The surface this nanobody covers is a helix and the loops beside it, on a response regulator receiver domain-containing protein from Pelagibacterium luteolum. The helix mixes hydrophobic side chains with serines and glutamates, and a neighbouring loop runs past a proline and a phenylalanine toward an aspartate.

Target sequence: MIRVLYVEDESLLAISVEEVMESEGYRVQLAHDGDEGLELASSFNPQIIVTDYMMPRLDGLSMVRKLREAGVTVPVIVTTAVPEESLSPELQEQYDIYLGKPFTDAEIIDALRRFNVTV

Starting nanobody: EVQLVESGGGLVQPGGSLRLSCAASGRTSSILTVGWFRQAPGQEREFVALIRWSSGRADYSDSAKGRFTISRDNAKNTVYLQMNSLKPEDTGVYFCAAISSGNLGEFYWGQGTQVTVSS

Residues are numbered sequentially along each chain, not by an antibody scheme. The structures are computed rather than measured, as is every verdict on whether binding improves, weakens or holds. Each variant is built on and compared with the parent, the best design so far.

## Positions 98 and 103

Ala98→Leu + Asn103→Trp, both in CDR3, is predicted to be harmful. The tryptophan extends the asparagine's contact with the target's Pro102 to Phe103 and Thr104, while leucine, like alanine, only grazes the target's Leu12. The added contact does not explain the loss, and either mutation could be responsible.

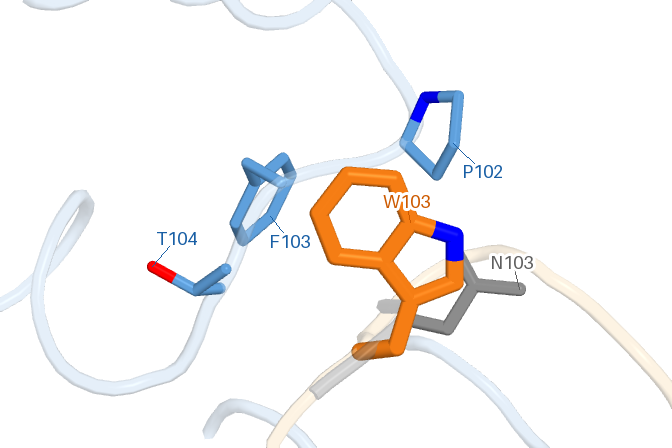
Asn103→Trp beside the target's Pro102, Phe103 and Thr104, with the old side chain in gray, the new one in orange and target residues in blue. Each close-up shows one of several predicted models, with close polar atoms joined by dashes; some don't hold up in repeat predictions, and the text doesn't count them.

## Positions 32 and 34

The CDR1 pair Leu32→Ile + Val34→Asp is also predicted to harm binding. Isoleucine settles against the target's Ser16, which leucine only brushed, and position 34 stays at the fringe of the target's Leu12. Residue 34 typically points into a nanobody's core, where a charge would be costly, though the pair leaves that explanation untested.

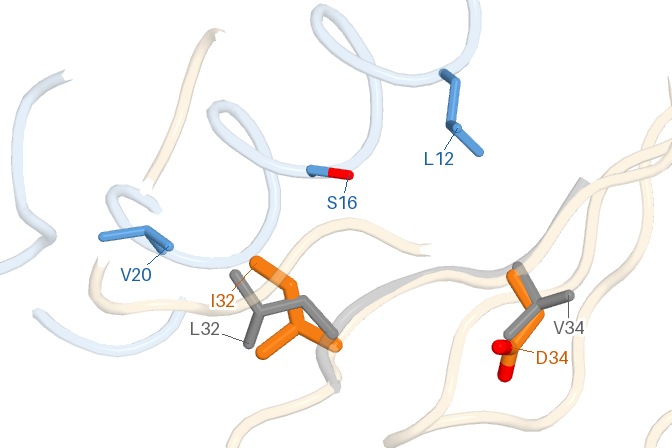
Leu32→Ile + Val34→Asp near the target's Leu12, Ser16 and Val20.

## Position 104

On its own, Leu104→Phe is predicted to be harmful. This CDR3 leucine rests against the target's Val17 and Phe103, and its backbone hydrogen bonds to that of Phe103. Phenylalanine keeps all this and also reaches the target's Leu13, Ser16, Val20, Thr104 and Asp105. However, the binder's Asn103 loses contact with the target's Pro102, so the larger ring may be nudging the loop out of place.

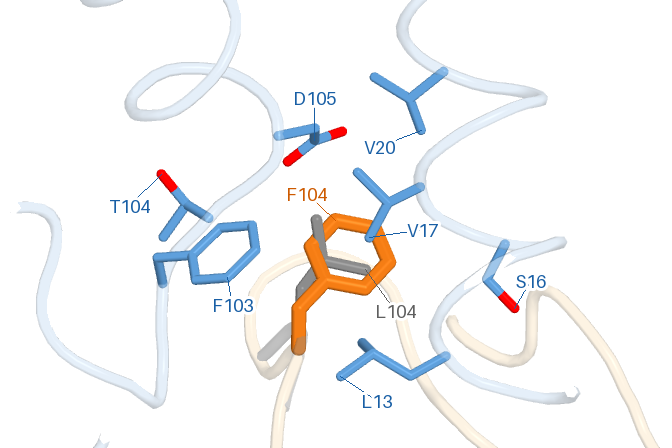
Leu104→Phe among the target's Leu13, Ser16, Val17, Val20, Phe103, Thr104 and Asp105.

## Position 103

Asn103→Val is predicted to be harmless, with no clear gain. Valine leans on the target's Pro102 just as asparagine does, suggesting that this contact does not need a polar amide. The starting design remains the parent.

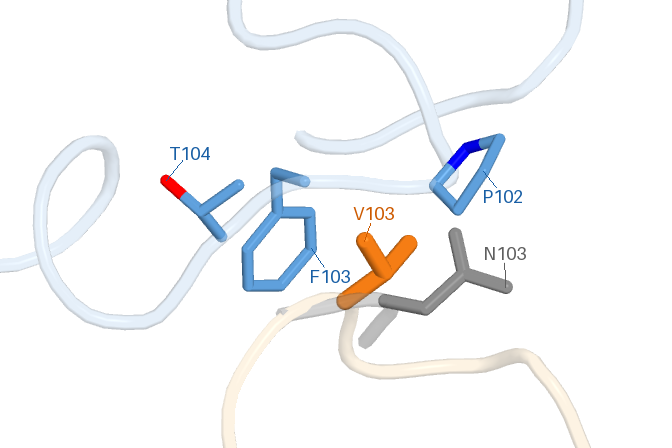
Asn103→Val beside the target's Pro102, Phe103 and Thr104.

## Positions 35 and 101

For Gly35→Leu + Ser101→Asn, the prediction is very harmful. The variant cannot be placed reliably on the target, so there are no new contacts to interpret. In the parent, Gly35 in CDR1 sits just beside the target's Leu12, and Ser101 in CDR3 makes a backbone hydrogen bond with the target's Asp105. A leucine might crowd Leu12, but the two mutations cannot be separated.

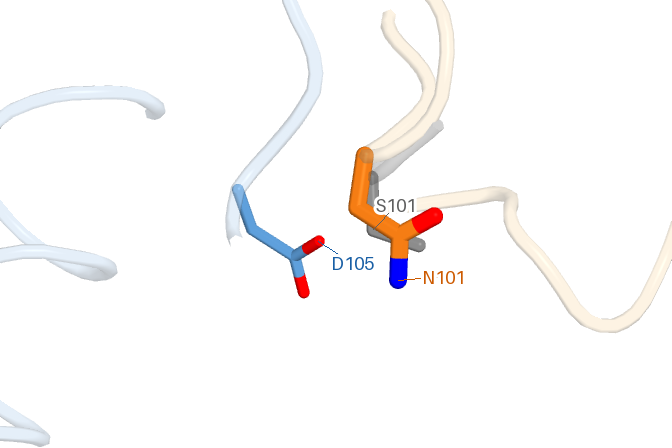
Ser101→Asn and the target's Asp105.

## Positions 32 and 50

Leu32→Phe + Leu50→Ile comes out as harmful in the prediction. The ring at 32 lies against the target's Ser16, Glu19 and Val20, all of which leucine only skims. In CDR2, isoleucine keeps the target's Leu12 and Ile15 but gives up Ser11, and the binder's Thr33 slips off Leu12. A poorer fit at this end of the helix may outweigh both the ring's contacts and a new salt bridge from the binder's Arg52 to Glu19.

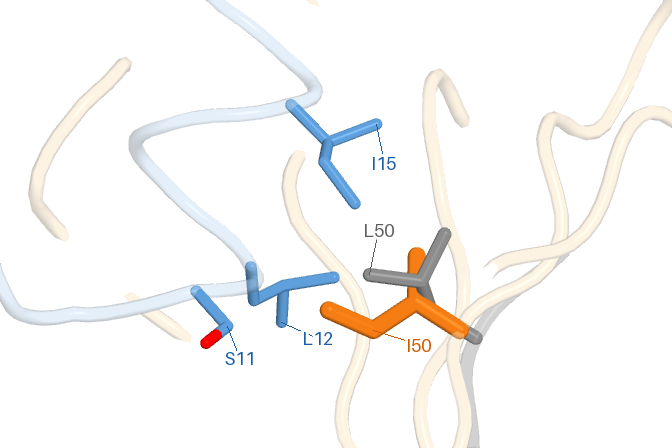
Leu50→Ile next to the target's Ser11, Leu12 and Ile15.

## Position 105

Gly105→Ile is predicted to be severely harmful, and no trustworthy model of the complex emerges. In the parent, this CDR3 glycine makes only glancing contact with the target's Leu13, Lys101 and Pro102. There may be no room for a branched side chain, or the loop may need a backbone shape that glycine adopts easily.

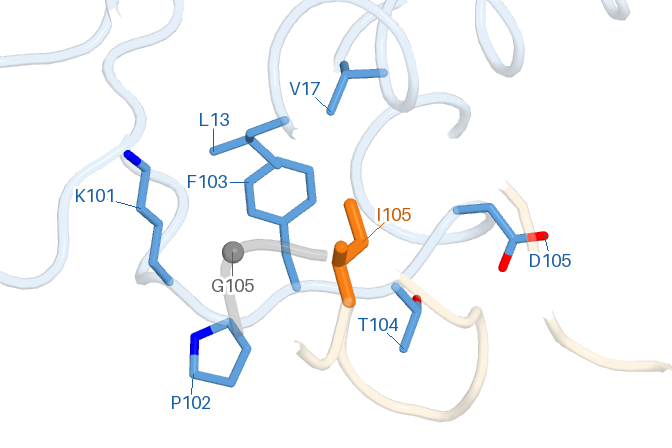
Gly105→Ile, laid onto the parent's pose, among the target's Leu13, Val17 and the stretch from Lys101 to Asp105.

## Position 107

With Phe107→Ile, the predicted effect is harmless. This CDR3 phenylalanine touches the target's Glu10 and Leu12, whereas isoleucine keeps only Glu10. The ring's contact with Leu12 seems dispensable, perhaps because other binder residues still surround that leucine. The parent is unchanged.

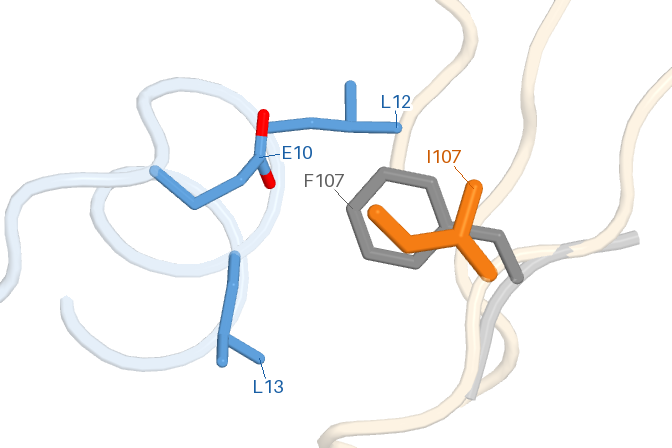
Phe107→Ile by the target's Glu10, Leu12 and Leu13.

## Position 102

Gly102→Asp is predicted to be helpful, and the variant becomes the parent. Neither residue does more than brush the target's Phe103 and Thr104, so direct contact does not explain the gain. Nearby, the binder's Ser101 now presses against the target's Asp105, and Leu32 closes on the target's Ser16. Replacing a flexible glycine may steady CDR3.

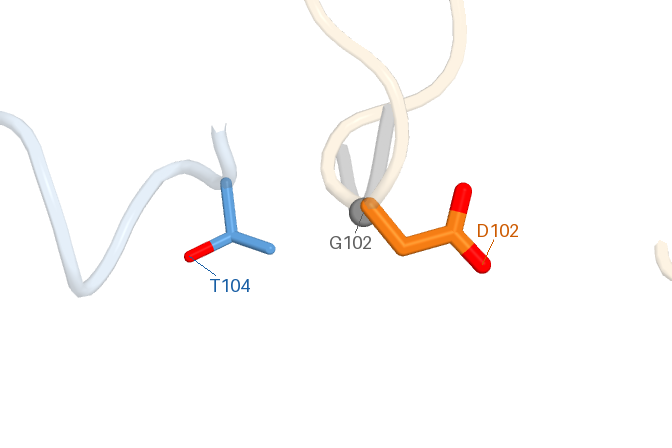
Gly102→Asp near the target's Thr104.

## Positions 101 and 107

Together, Ser101→Arg + Phe107→Tyr are predicted to help, and both are carried forward. Arginine preserves the backbone hydrogen bond to the target's Asp105 and adds a salt bridge to its side chain. Tyrosine stays against the target's Leu12 while hydrogen bonding to Glu10 and to the backbone of Leu13. Each mutation gives an acidic target residue a polar partner, a plausible source of the gain, though neither can claim it alone.

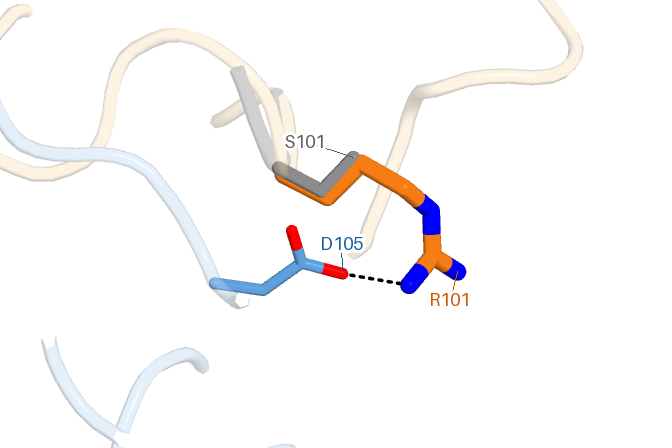
Ser101→Arg with the target's Asp105.

## Positions 33 and 35

Thr33→Asp + Gly35→His, in CDR1, is predicted to be very harmful. Aspartate retains threonine's hydrogen bond to the target's Ser16 but loses its close fit against Leu12 and Ser16. Histidine now meets Leu12, which glycine hardly reached, while the binder's Leu50 loses both Leu12 and Ile15. Bulk at 35 may pry the surfaces apart, and a charge at 33 may sit poorly beside these hydrophobic residues.

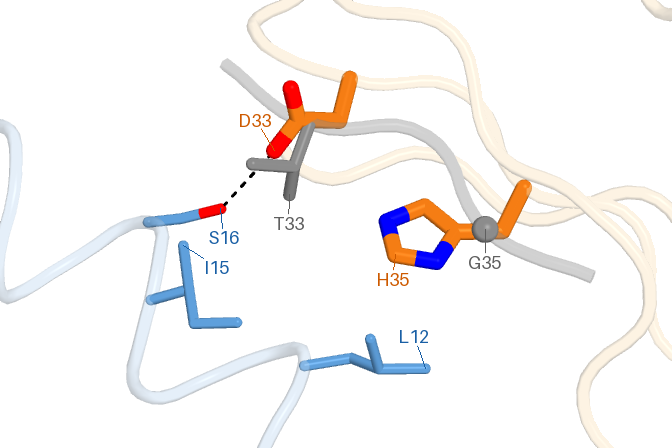
Thr33→Asp + Gly35→His facing the target's Leu12, Ile15 and Ser16.

## Position 32

The prediction for Leu32→Gly is strongly harmful. The parent's leucine lies against the target's Ser16, whereas glycine scarcely reaches Ser16 or Glu19. The binder's Ile99 also loses Ser16, and a new salt bridge from Arg101 to the target's Glu19 does not compensate. The leucine probably helps support the neighbouring loops as well as covering the helix.

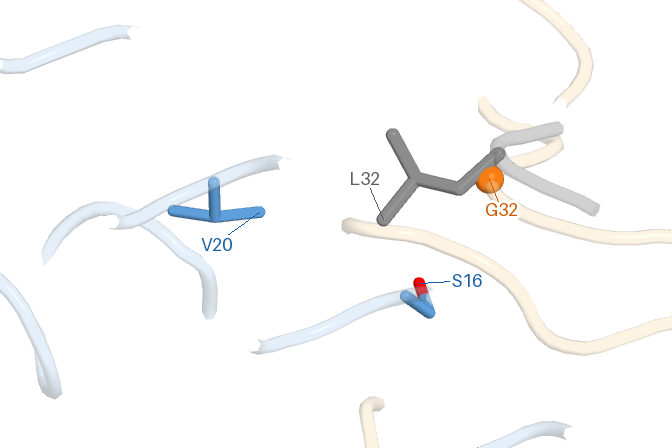
Leu32→Gly near the target's Ser16 and Val20.

## Positions 99 and 102

Ile99→Val + Asp102→Gly is predicted to be harmless, and the parent keeps Ile99 and Asp102. Valine reaches the same target residues as isoleucine, namely Leu12, Leu13 and Ser16, while position 102 stays peripheral. Undoing the earlier helpful mutation has no clear net cost here. Either valine offsets it or the aspartate matters less in this parent.

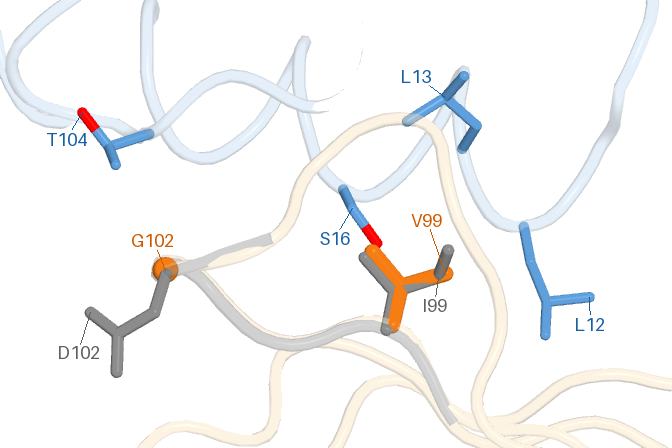
Ile99→Val + Asp102→Gly with the target's Leu12, Leu13, Ser16 and Thr104.

## Positions 103 and 106

Asn103→Arg + Glu106→Tyr, both in CDR3, is predicted to be helpful and gives a new parent. Both old side chains rest on the target's Pro102, and both replacements only skim it. The binder's Leu104 gains the target's Ser16, while Tyr107 loses its hydrogen bond to the Leu13 backbone. These contacts offer no clear explanation. Adding a positive charge and removing a negative one may suit this acidic target.

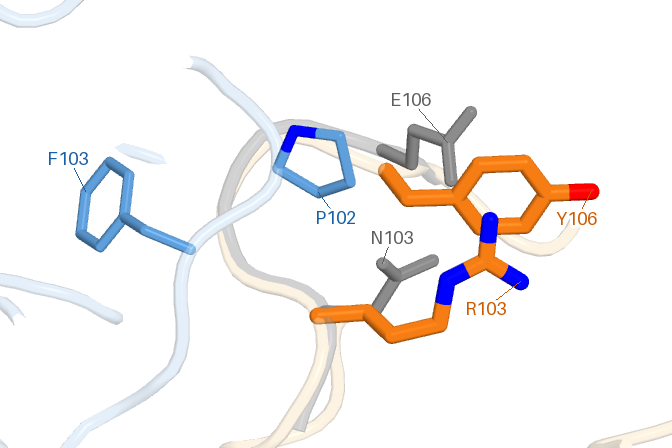
Asn103→Arg + Glu106→Tyr beside the target's Pro102 and Phe103.

## Position 104 in the current parent

Leu104→Phe is predicted to be harmful in this setting too. Leucine now contacts the target's Ser16, Val17, Phe103 and Asp105. The ring adds Leu13, Val20 and Thr104 and keeps the backbone hydrogen bond. The same result in two parents suggests that leucine's shape fits between helix and loop better, even though phenylalanine touches more.

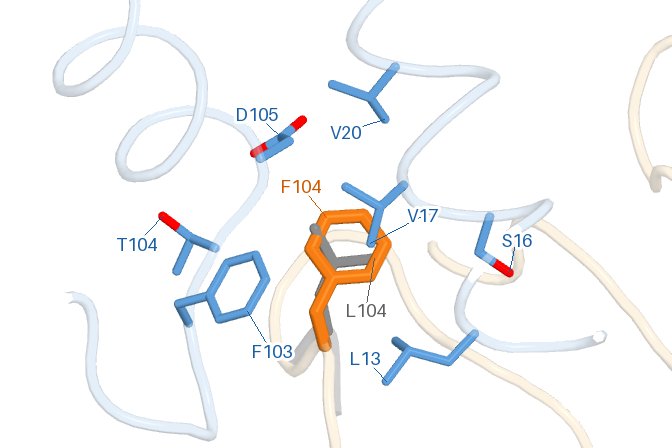
Leu104→Phe surrounded by the target's Leu13, Ser16, Val17, Val20, Phe103, Thr104 and Asp105.

## Positions 33 and 101

Thr33→Phe + Arg101→Thr is predicted to do great harm. Phenylalanine lies along the target's Ile15, Ser16 and Glu19, giving up threonine's contact with Leu12 and its hydrogen bond to Ser16. Threonine at 101 keeps the backbone bond to the target's Asp105 but cannot form the salt bridge. The binder's Phe47 and Leu50 also lose the target's Ser11, and Leu50 loses Ile15. Any of these losses could contribute.

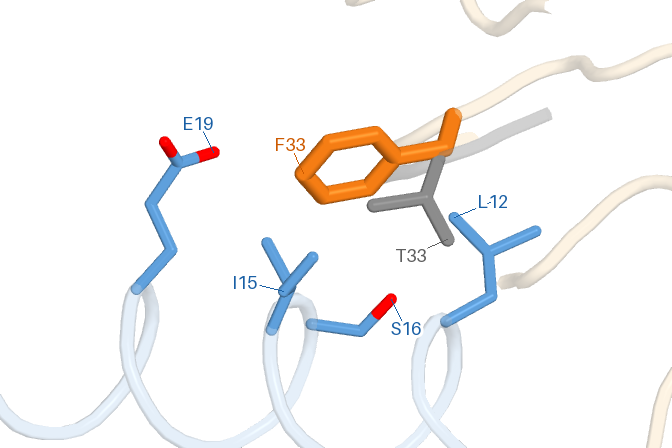
Thr33→Phe against the target's Leu12, Ile15, Ser16 and Glu19.

## What the predictions favor

The best design carries Ser101→Arg + Gly102→Asp + Asn103→Arg + Glu106→Tyr + Phe107→Tyr, all in CDR3. It is predicted to bind far better than the starting nanobody, with a confidently modelled interface.

Final sequence: EVQLVESGGGLVQPGGSLRLSCAASGRTSSILTVGWFRQAPGQEREFVALIRWSSGRADYSDSAKGRFTISRDNAKNTVYLQMNSLKPEDTGVYFCAAISRDRLGYYYWGQGTQVTVSS

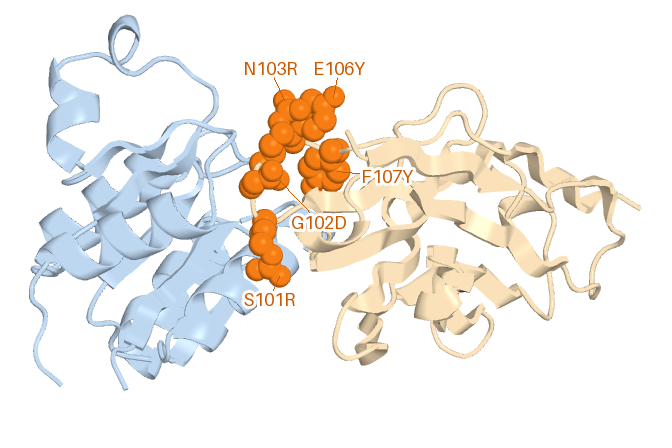
The final complex, with the target in pale blue, the binder in pale orange and the side chains that differ from the start as orange spheres.

The predictions favor a close, mostly hydrophobic fit along the target's helix. The binder's Thr33, Phe37, Leu50, Ile99 and Tyr107 surround the target's Leu12, while Phe47 covers Ser11. Position 33 appears to suit a small side chain that can both touch Leu12 and hydrogen bond to Ser16. Leucine is favored at 32, over the helix, and at 104, where it meets the target's Val17 and Phe103.

Around that core, the favored design pairs the target's acids with basic or hydrogen-bonding side chains: Arg101 with Asp105, Arg52 with Glu19, and Tyr107 with Glu10. Backbone hydrogen bonds from binder positions 101 and 104 anchor CDR3 to the target's Asp105 and Phe103. Binder positions 102, 103 and 106 lie at the edge and allow more variety, with less negative charge across 103 and 106 a possible advantage.

The clearest things to avoid in the binder are a bulky residue in place of Gly105, phenylalanine at 104 and glycine at 32. Enlarging Gly35, replacing Thr33 and putting a charge at 34 also look risky, though these appear only in paired mutations. On this surface, touching more of the target is a poor guide to better predicted binding.